# Side-chain recognition between a minibinder and a DUF19 domain-containing protein

The target was a DUF19 domain-containing protein from an unclassified Halobacteriovorax.

Target sequence, possibly a single domain of the protein: MKILSLLTILFTLNATAGCLEDQTNCDYEFQGCVNFAIQMPYEKDISSMLYRCQEKYLTVITYEQCMSVAEEMIFMRDKNKARAICGTQFGGAFNFDQCLAHAEAQAYTEDITRLGLECFEKQKETITLAQCSQVAALMHFIKDKNYINRYCFEKHF

Starting minibinder sequence: QVVIDDNSLLYPILNNPGKISPPARRAARRYKRALARARTEEERERIEEEANDELMRILAQEQ

Modelled complex:
Amino acid sequence: MKILSLLTILFTLNATAGCLEDQTNCDYEFQGCVNFAIQMPYEKDISSMLYRCQEKYLTVITYEQCMSVAEEMIFMRDKNKARAICGTQFGGAFNFDQCLAHAEAQAYTEDITRLGLECFEKQKETITLAQCSQVAALMHFIKDKNYINRYCFEKHF
Amino acid sequence: QVVIDDNSLLYPILNNPGKISPPARRAARRYKRALARARTEEERERIEEEANDELMRILAQEQ
């Protein structure tokens, strides 16, 4: 009787634990959160719930799952904010290609420029000419292209 | 006579051609001629942007 009661209590506690406690099925819970959010009747409630999904699961989802929240956002300002949240969470682990892909995903020239230059500065000591070409092509202003390409030319020639 | 911006990639290629491949040198000379024909600052900026992207692409392909 008492042993069965303890097992029942222990079993109940484990059965009610969310994925954040035991780190299982987080993909299902995250997707369930997103699916619930996009079905809401009002656009501002969709956005608000998508931010909550992102925040709740940020430490247990992939970059691609995080960025998928931005794709579901209706308004450009919410897409950009959601992308920035992912950049802050995952950016420390980016290689150069991932860094540039994230910079290119921004909607505004100022953000593309700032993030692209950050990618360049991080890679600078080992940057190849192919990488120089990629980041310089992302720049919208000649002064930023010149800065990158002159450094790269002097480094390699 | 056109003045090449010291910060432009065109500058070192045109002034120090010794280690620069013939395709990159030819492209740089084409862009210098295009800059000489440009009539507005907007046209010059467009030509410089194209030159930077093309020249770096050529140089990268050769390494």

All structures and binding effects described here were computed, and none was measured by experiment.

## The N-terminal loop, helix 1 and helix 3

The first candidate carried Y11F+E48R. The binder's Tyr11, in helix 1, had no lasting contact with the target, while its Glu48, in helix 3, rested against target Ile142. Predicted affinity fell sharply, and the binder could not be placed reliably. An arginine may have been unwelcome near the target's positively charged Lys145, but removing the tyrosine hydroxyl could also have contributed.

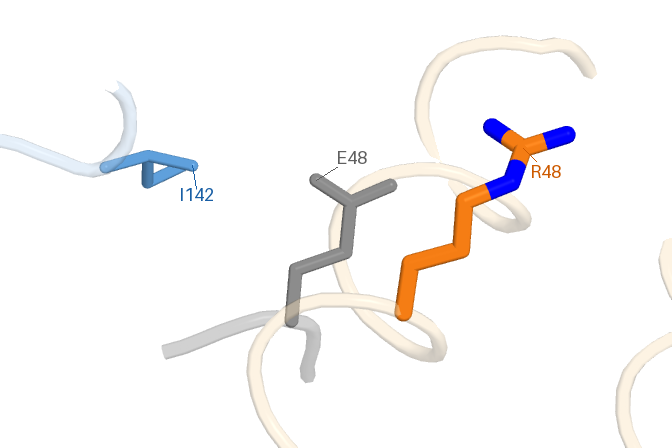
E48R beside target Ile142, with the old side chain in gray, the new one in orange and the target in blue. Here and below, any dashes link polar atoms that lie close in one sampled model; the discussion ignores those that don't recur across predictions.

The substitution L9I altered a helix 1 leucine that lay against target Asn149 and Phe153. It was predicted to be tolerated, with no clear gain, and was not kept. Isoleucine reached the same partners, and binder Ala60 picked up a contact with target Ala130. Either branching pattern apparently supplied enough hydrocarbon to meet the aromatic ring.

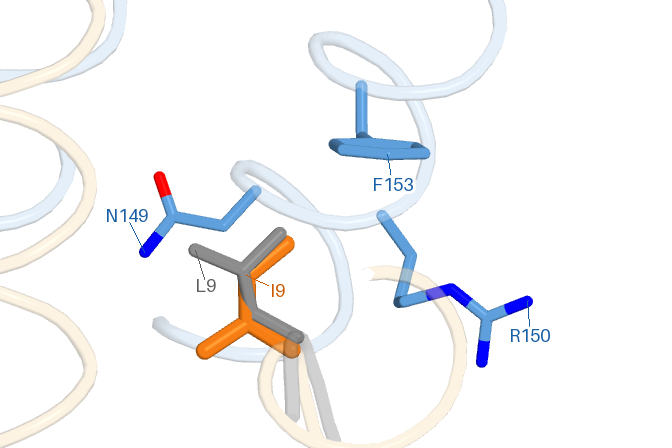
L9I with target Asn149, Arg150 and Phe153.

In the binder's N-terminal loop, S8Q replaced a serine that only grazed target Asn146 and Arg150. This candidate was a much poorer predicted binder than the starting design, and it yielded no dependable model of the complex. The serine's faint contacts did not explain the loss, though the loop may have needed a small residue to keep its shape or approach the target.

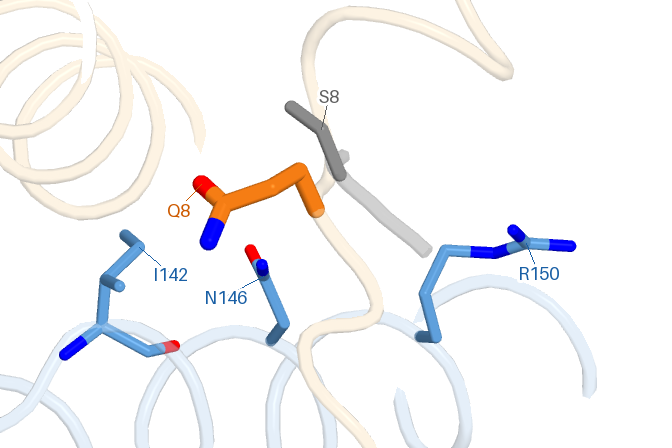
S8Q overlaid on the earlier design's pose, with target Ile142, Asn146 and Arg150.

The next candidate, E48A, shortened the helix 3 glutamate that leaned on target Ile142. Predicted affinity stayed about level, and the starting design remained the best design so far. Alanine hardly reached Ile142, binder Glu49 lost touch with it, and binder Asp6 and Pro12 parted from target Arg150. Meanwhile, binder Ser8 settled against target Asn146 and formed a hydrogen bond with it. The negative charge at position 48 thus seemed dispensable, so its removal alone was unlikely to explain the result of Y11F+E48R.

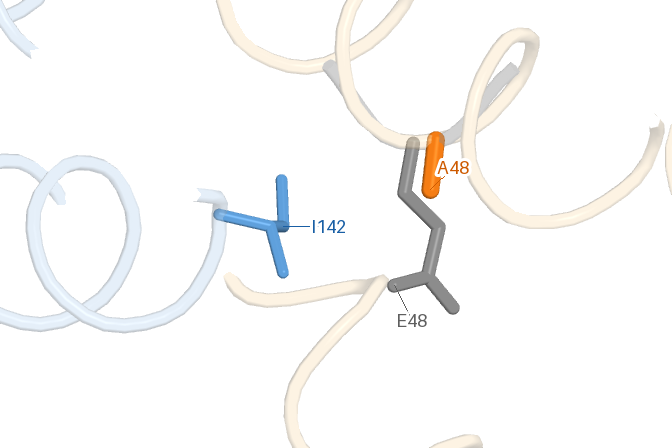
E48A beside target Ile142.

Farther along helix 3, M56V+L59E changed two hydrophobic residues. Binder Met56 had nestled among target Leu129, Cys132, Ser133 and Asn149, and binder Leu59 had touched target Phe153 and Phe157. The pair was predicted to be severely damaging, and no convincing bound arrangement emerged. Valine lacks methionine's reach and is less suited to a helix, while glutamate would have brought a charge to two nonpolar rings. Either substitution, or both, could have been responsible.

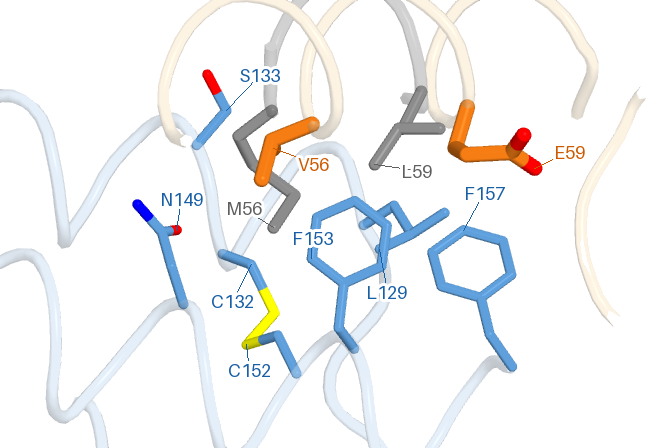
M56V+L59E with target Leu129, Cys132, Ser133, Asn149, Cys152, Phe153 and Phe157.

Back in the binder's N-terminal loop, N7L replaced an asparagine that brushed target Asn146 and Arg150. The modelled interaction became far weaker, leaving the binder's position uncertain. Such light contacts offered little explanation. Asparagine can adopt backbone conformations less favorable to leucine, so the loop's shape may have suffered.

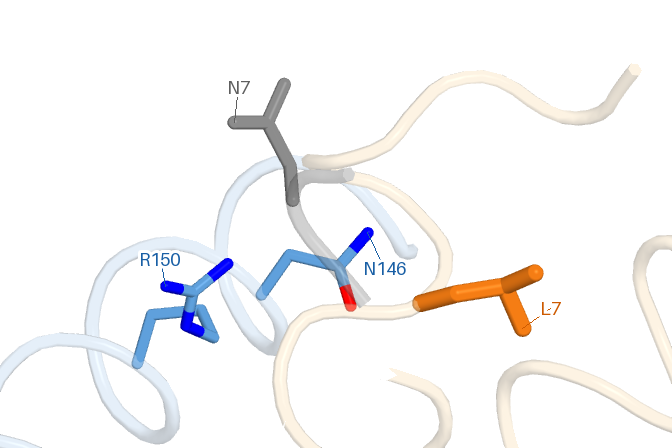
N7L overlaid on the earlier design's pose, with target Asn146 and Arg150.

With N52D, an amide in helix 3 became a carboxylate of almost the same shape. Binder Asn52 had lain against target Lys145 and formed hydrogen bonds with target Asn146 and Asn149. The substitution was predicted to impair binding greatly, and no new contacts could be assigned with confidence. An asparagine side chain both donates and accepts hydrogen bonds, whereas a charged aspartate only accepts them. The loss of the donor probably mattered more than any attraction to the nearby lysine.

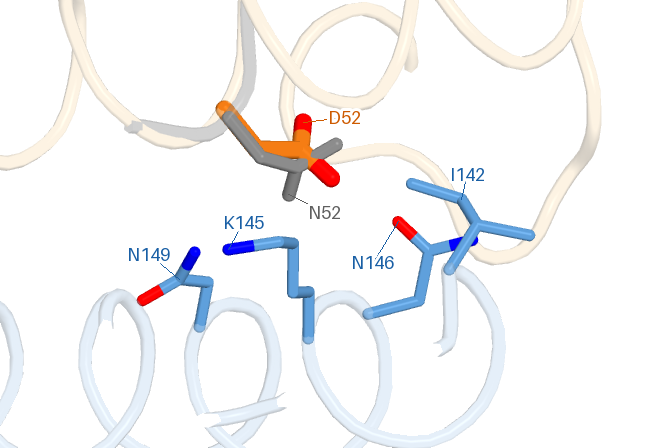
N52D superimposed on the earlier design's pose, with target Ile142, Lys145, Asn146 and Asn149.

The candidate N7S+M56Y changed both the loop asparagine at the fringe of target Asn146 and Arg150 and the methionine seated among target Leu129, Cys132, Ser133 and Asn149. Predicted affinity fell, although less steeply than with N7L or M56V+L59E. The binding geometry was again unresolved. A rigid ring may have fitted poorly where a flexible chain had been, or serine may have unsettled the loop. The starting design was still the best design so far.

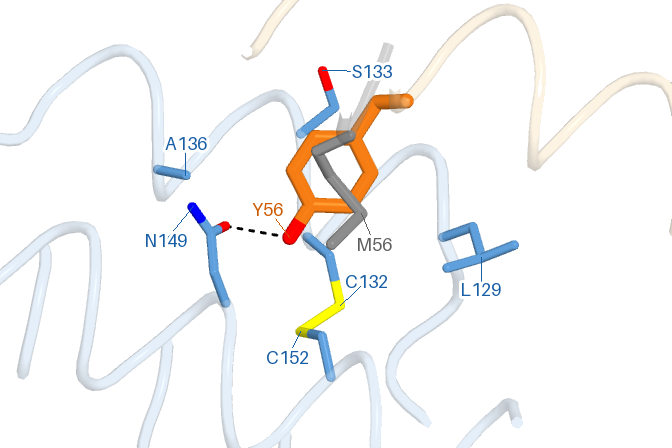
M56Y with target Leu129, Cys132, Ser133, Ala136, Asn149 and Cys152.

The substitution S8E put an acid in place of the loop serine that skimmed target Asn146 and Arg150. It was predicted to be highly damaging and gave no trustworthy placement of the binder, despite the prospect of pairing with the arginine. Since neutral glutamine had fared similarly, side-chain length or loss of the serine hydroxyl seemed a likelier cause than charge.

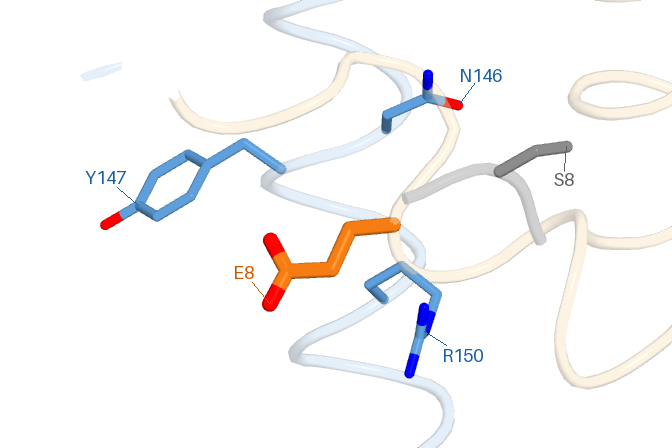
S8E superimposed on the earlier design's pose, with target Asn146, Tyr147 and Arg150.

## Helix 3 away from the contact face

The candidate E50Q neutralized a binder glutamate that had no persistent partner on the target. Predicted affinity rose, making this the best design so far, and the substitution was carried forward. Gln50 had no persistent partner either, so direct contacts did not account for the gain. Removing a charge from a glutamate-rich stretch may have eased repulsion within the binder's helix.

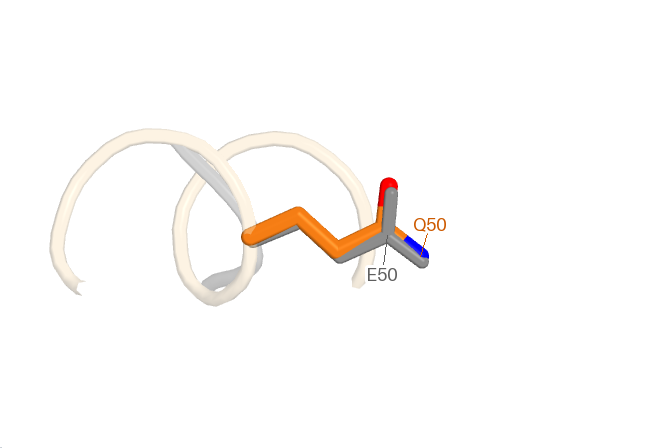
E50Q, with no target residue near enough to be drawn.

## Around target Phe153 and Leu129

In helix 1, P12L replaced a proline that sat against target Arg150 and Phe153. The substitution was predicted to be advantageous and joined E50Q in the best design so far. Leucine kept both partners while the surrounding contacts shifted. Binder Asp5 gained a hydrogen bond to target Asn146, binder Asn16 met target Phe153, and binder Asp53 reached target Ala137. In exchange, binder Leu9 lost a backbone hydrogen bond to target Asn146, and binder Ile13 and Leu59 drew away from target Phe153. Leucine may have covered the ring and the arginine's hydrocarbon stem more fully, or its less constrained backbone may have let the helix settle differently.

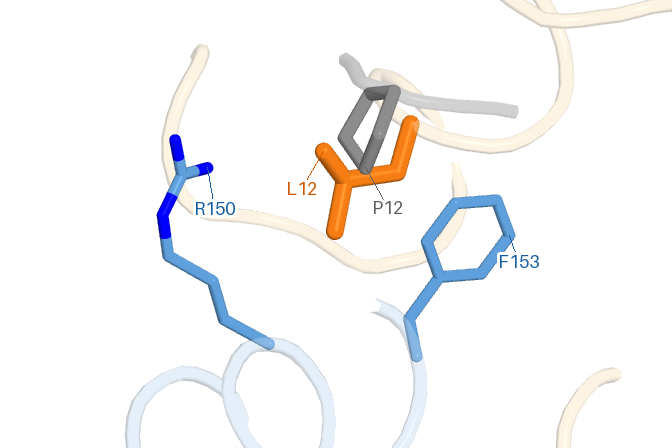
P12L with target Arg150 and Phe153.

Near the end of helix 3, A60L enlarged an alanine that touched target Leu129. The modelled interaction was about as strong as in the best design so far, and alanine was retained. Leucine reached target Ala130 as well as Leu129, and binder Asn7 moved against target Arg150 and hydrogen-bonded to it. However, target Lys145 lost its contact with binder Asn52 and its salt bridge with binder Asp53, which also left target Ala137. The gains and losses plausibly cancelled.

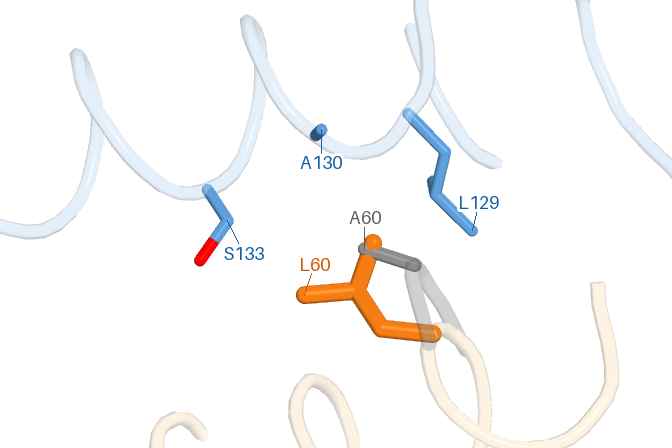
A60L with target Leu129, Ala130 and Ser133.

The pair L9A+R57Q trimmed the helix 1 leucine lying on target Asn149 and Phe153 and replaced a helix 3 arginine that scarcely met target Ser133. The result was a far poorer predicted binder. Ala9 still touched target Asn149 but no longer reached Phe153, while Gln57 remained at the edge of target Ser133. Binder Asn7 gained a contact with target Arg150, but binder Met56 separated from target Leu129 and Cys132. Uncovering the aromatic ring was a plausible cause, consistent with the tolerance of isoleucine at position 9, although a contribution from R57Q could not be excluded.

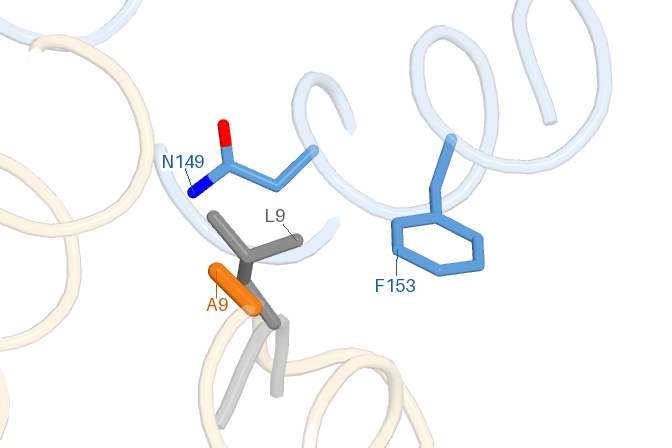
L9A with target Asn149 and Phe153.

## Around target Ile142 and Lys145

The candidate N52M exchanged the helix 3 amide for a nonpolar chain. In the best design so far, binder Asn52 touched target Ile142 and Lys145 and hydrogen-bonded to target Asn146 and Asn149. The modelled interaction got weaker, and asparagine was kept. Methionine preserved the packing but made neither hydrogen bond. Binder Glu48 also lost target Ile142, and binder Asp53 lost target Ala137. Together with N52D, this suggested that the site favored a neutral amide able to pair with the target's own amides.

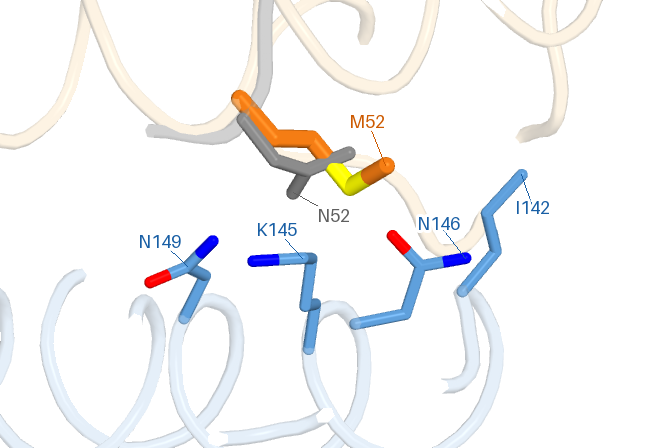
N52M with target Ile142, Lys145, Asn146 and Asn149.

Two helix 3 glutamates were replaced in E45Y+E49M. Binder Glu45 had made no sustained contact with the target, and binder Glu49 at this stage rested on target Lys145. The pair was predicted to improve binding, and both substitutions entered the best design so far. Tyr45 lay against target Ile142 and hydrogen-bonded to its backbone, while Met49 stretched across target His140, Phe141, Ile142 and Lys145. Binder Asp53 also came to rest against that lysine. An aromatic ring and a flexible thioether probably suited this partly hydrophobic patch better than two carboxylates, but neither substitution was tested alone.

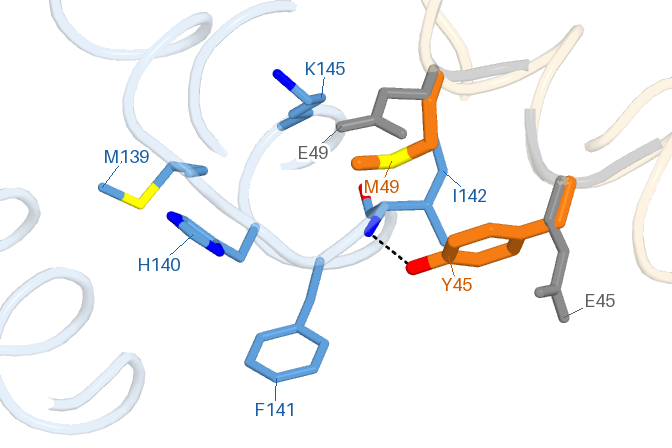
E45Y+E49M with target Met139, His140, Phe141, Ile142 and Lys145.

## The edge at target Phe157

In the loop after the binder's helix 1, K19N shortened a lysine that lay along target Phe157 and hydrogen-bonded to its backbone. Predicted affinity was essentially unchanged, and the substitution was not adopted. Asparagine made only glancing contact with Phe157 and lacked the hydrogen bond. The lysine's interactions may have been worth little at the end of the target chain, where motion and competition from water can weaken such contacts.

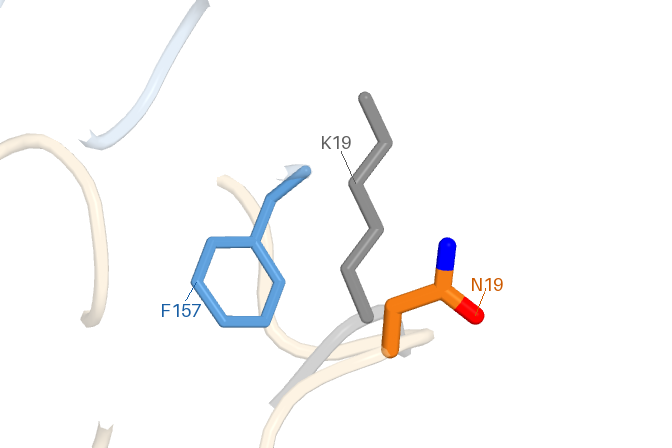
K19N beside target Phe157.

## The interface as a whole

The best design overall carried P12L+E45Y+E49M+E50Q. It was a far better predicted binder than the starting design, and its interface was modelled with confidence.

Final minibinder sequence: QVVIDDNSLLYLILNNPGKISPPARRAARRYKRALARARTEEERYRIEMQANDELMRILAQEQ

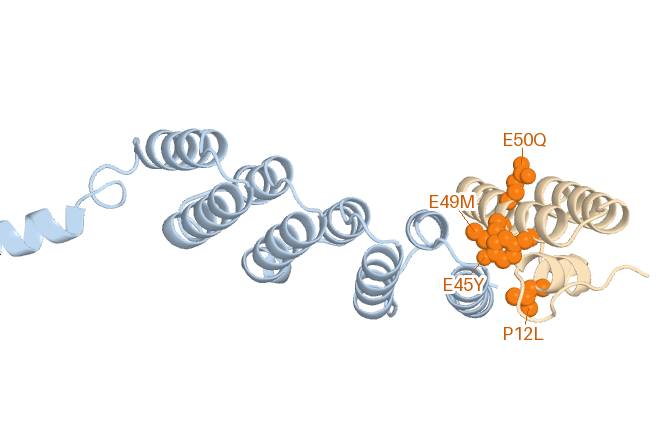
The whole final complex, with the target in pale blue, the binder in pale orange and the side chains that differ from the start as orange spheres.

The predictions favored a binder with a polar center flanked by hydrophobic contacts. At the center, binder Asn52 paired with target Asn146 and Asn149, and neither an acid nor a nonpolar chain replaced it well. Beside it, binder Asp53 formed a salt bridge with target Lys145, though this aspartate was never substituted.

Over target Phe153, the models favored sizeable aliphatic side chains: leucine or isoleucine at binder position 9, and leucine over proline at position 12. Around target Ile142, they preferred binder Tyr45 and Met49, taken together, to glutamates. Binder Met56, against target Leu129 and Cys132, and binder Leu59, against target Phe157, appeared worth preserving, although that evidence came only from combined substitutions. Away from the contact face, glutamine was favored over glutamate at binder position 50, while positions 19, 48 and 60 each tolerated a change without clear benefit.

The predictions argued against losing the amide at binder position 52 and against the combinations that shrank Leu9, replaced Met56 or put arginine at position 48. They also disfavored leucine at binder position 7 and long polar side chains at position 8, loop sites that proved sensitive even though their original residues hardly touched the target.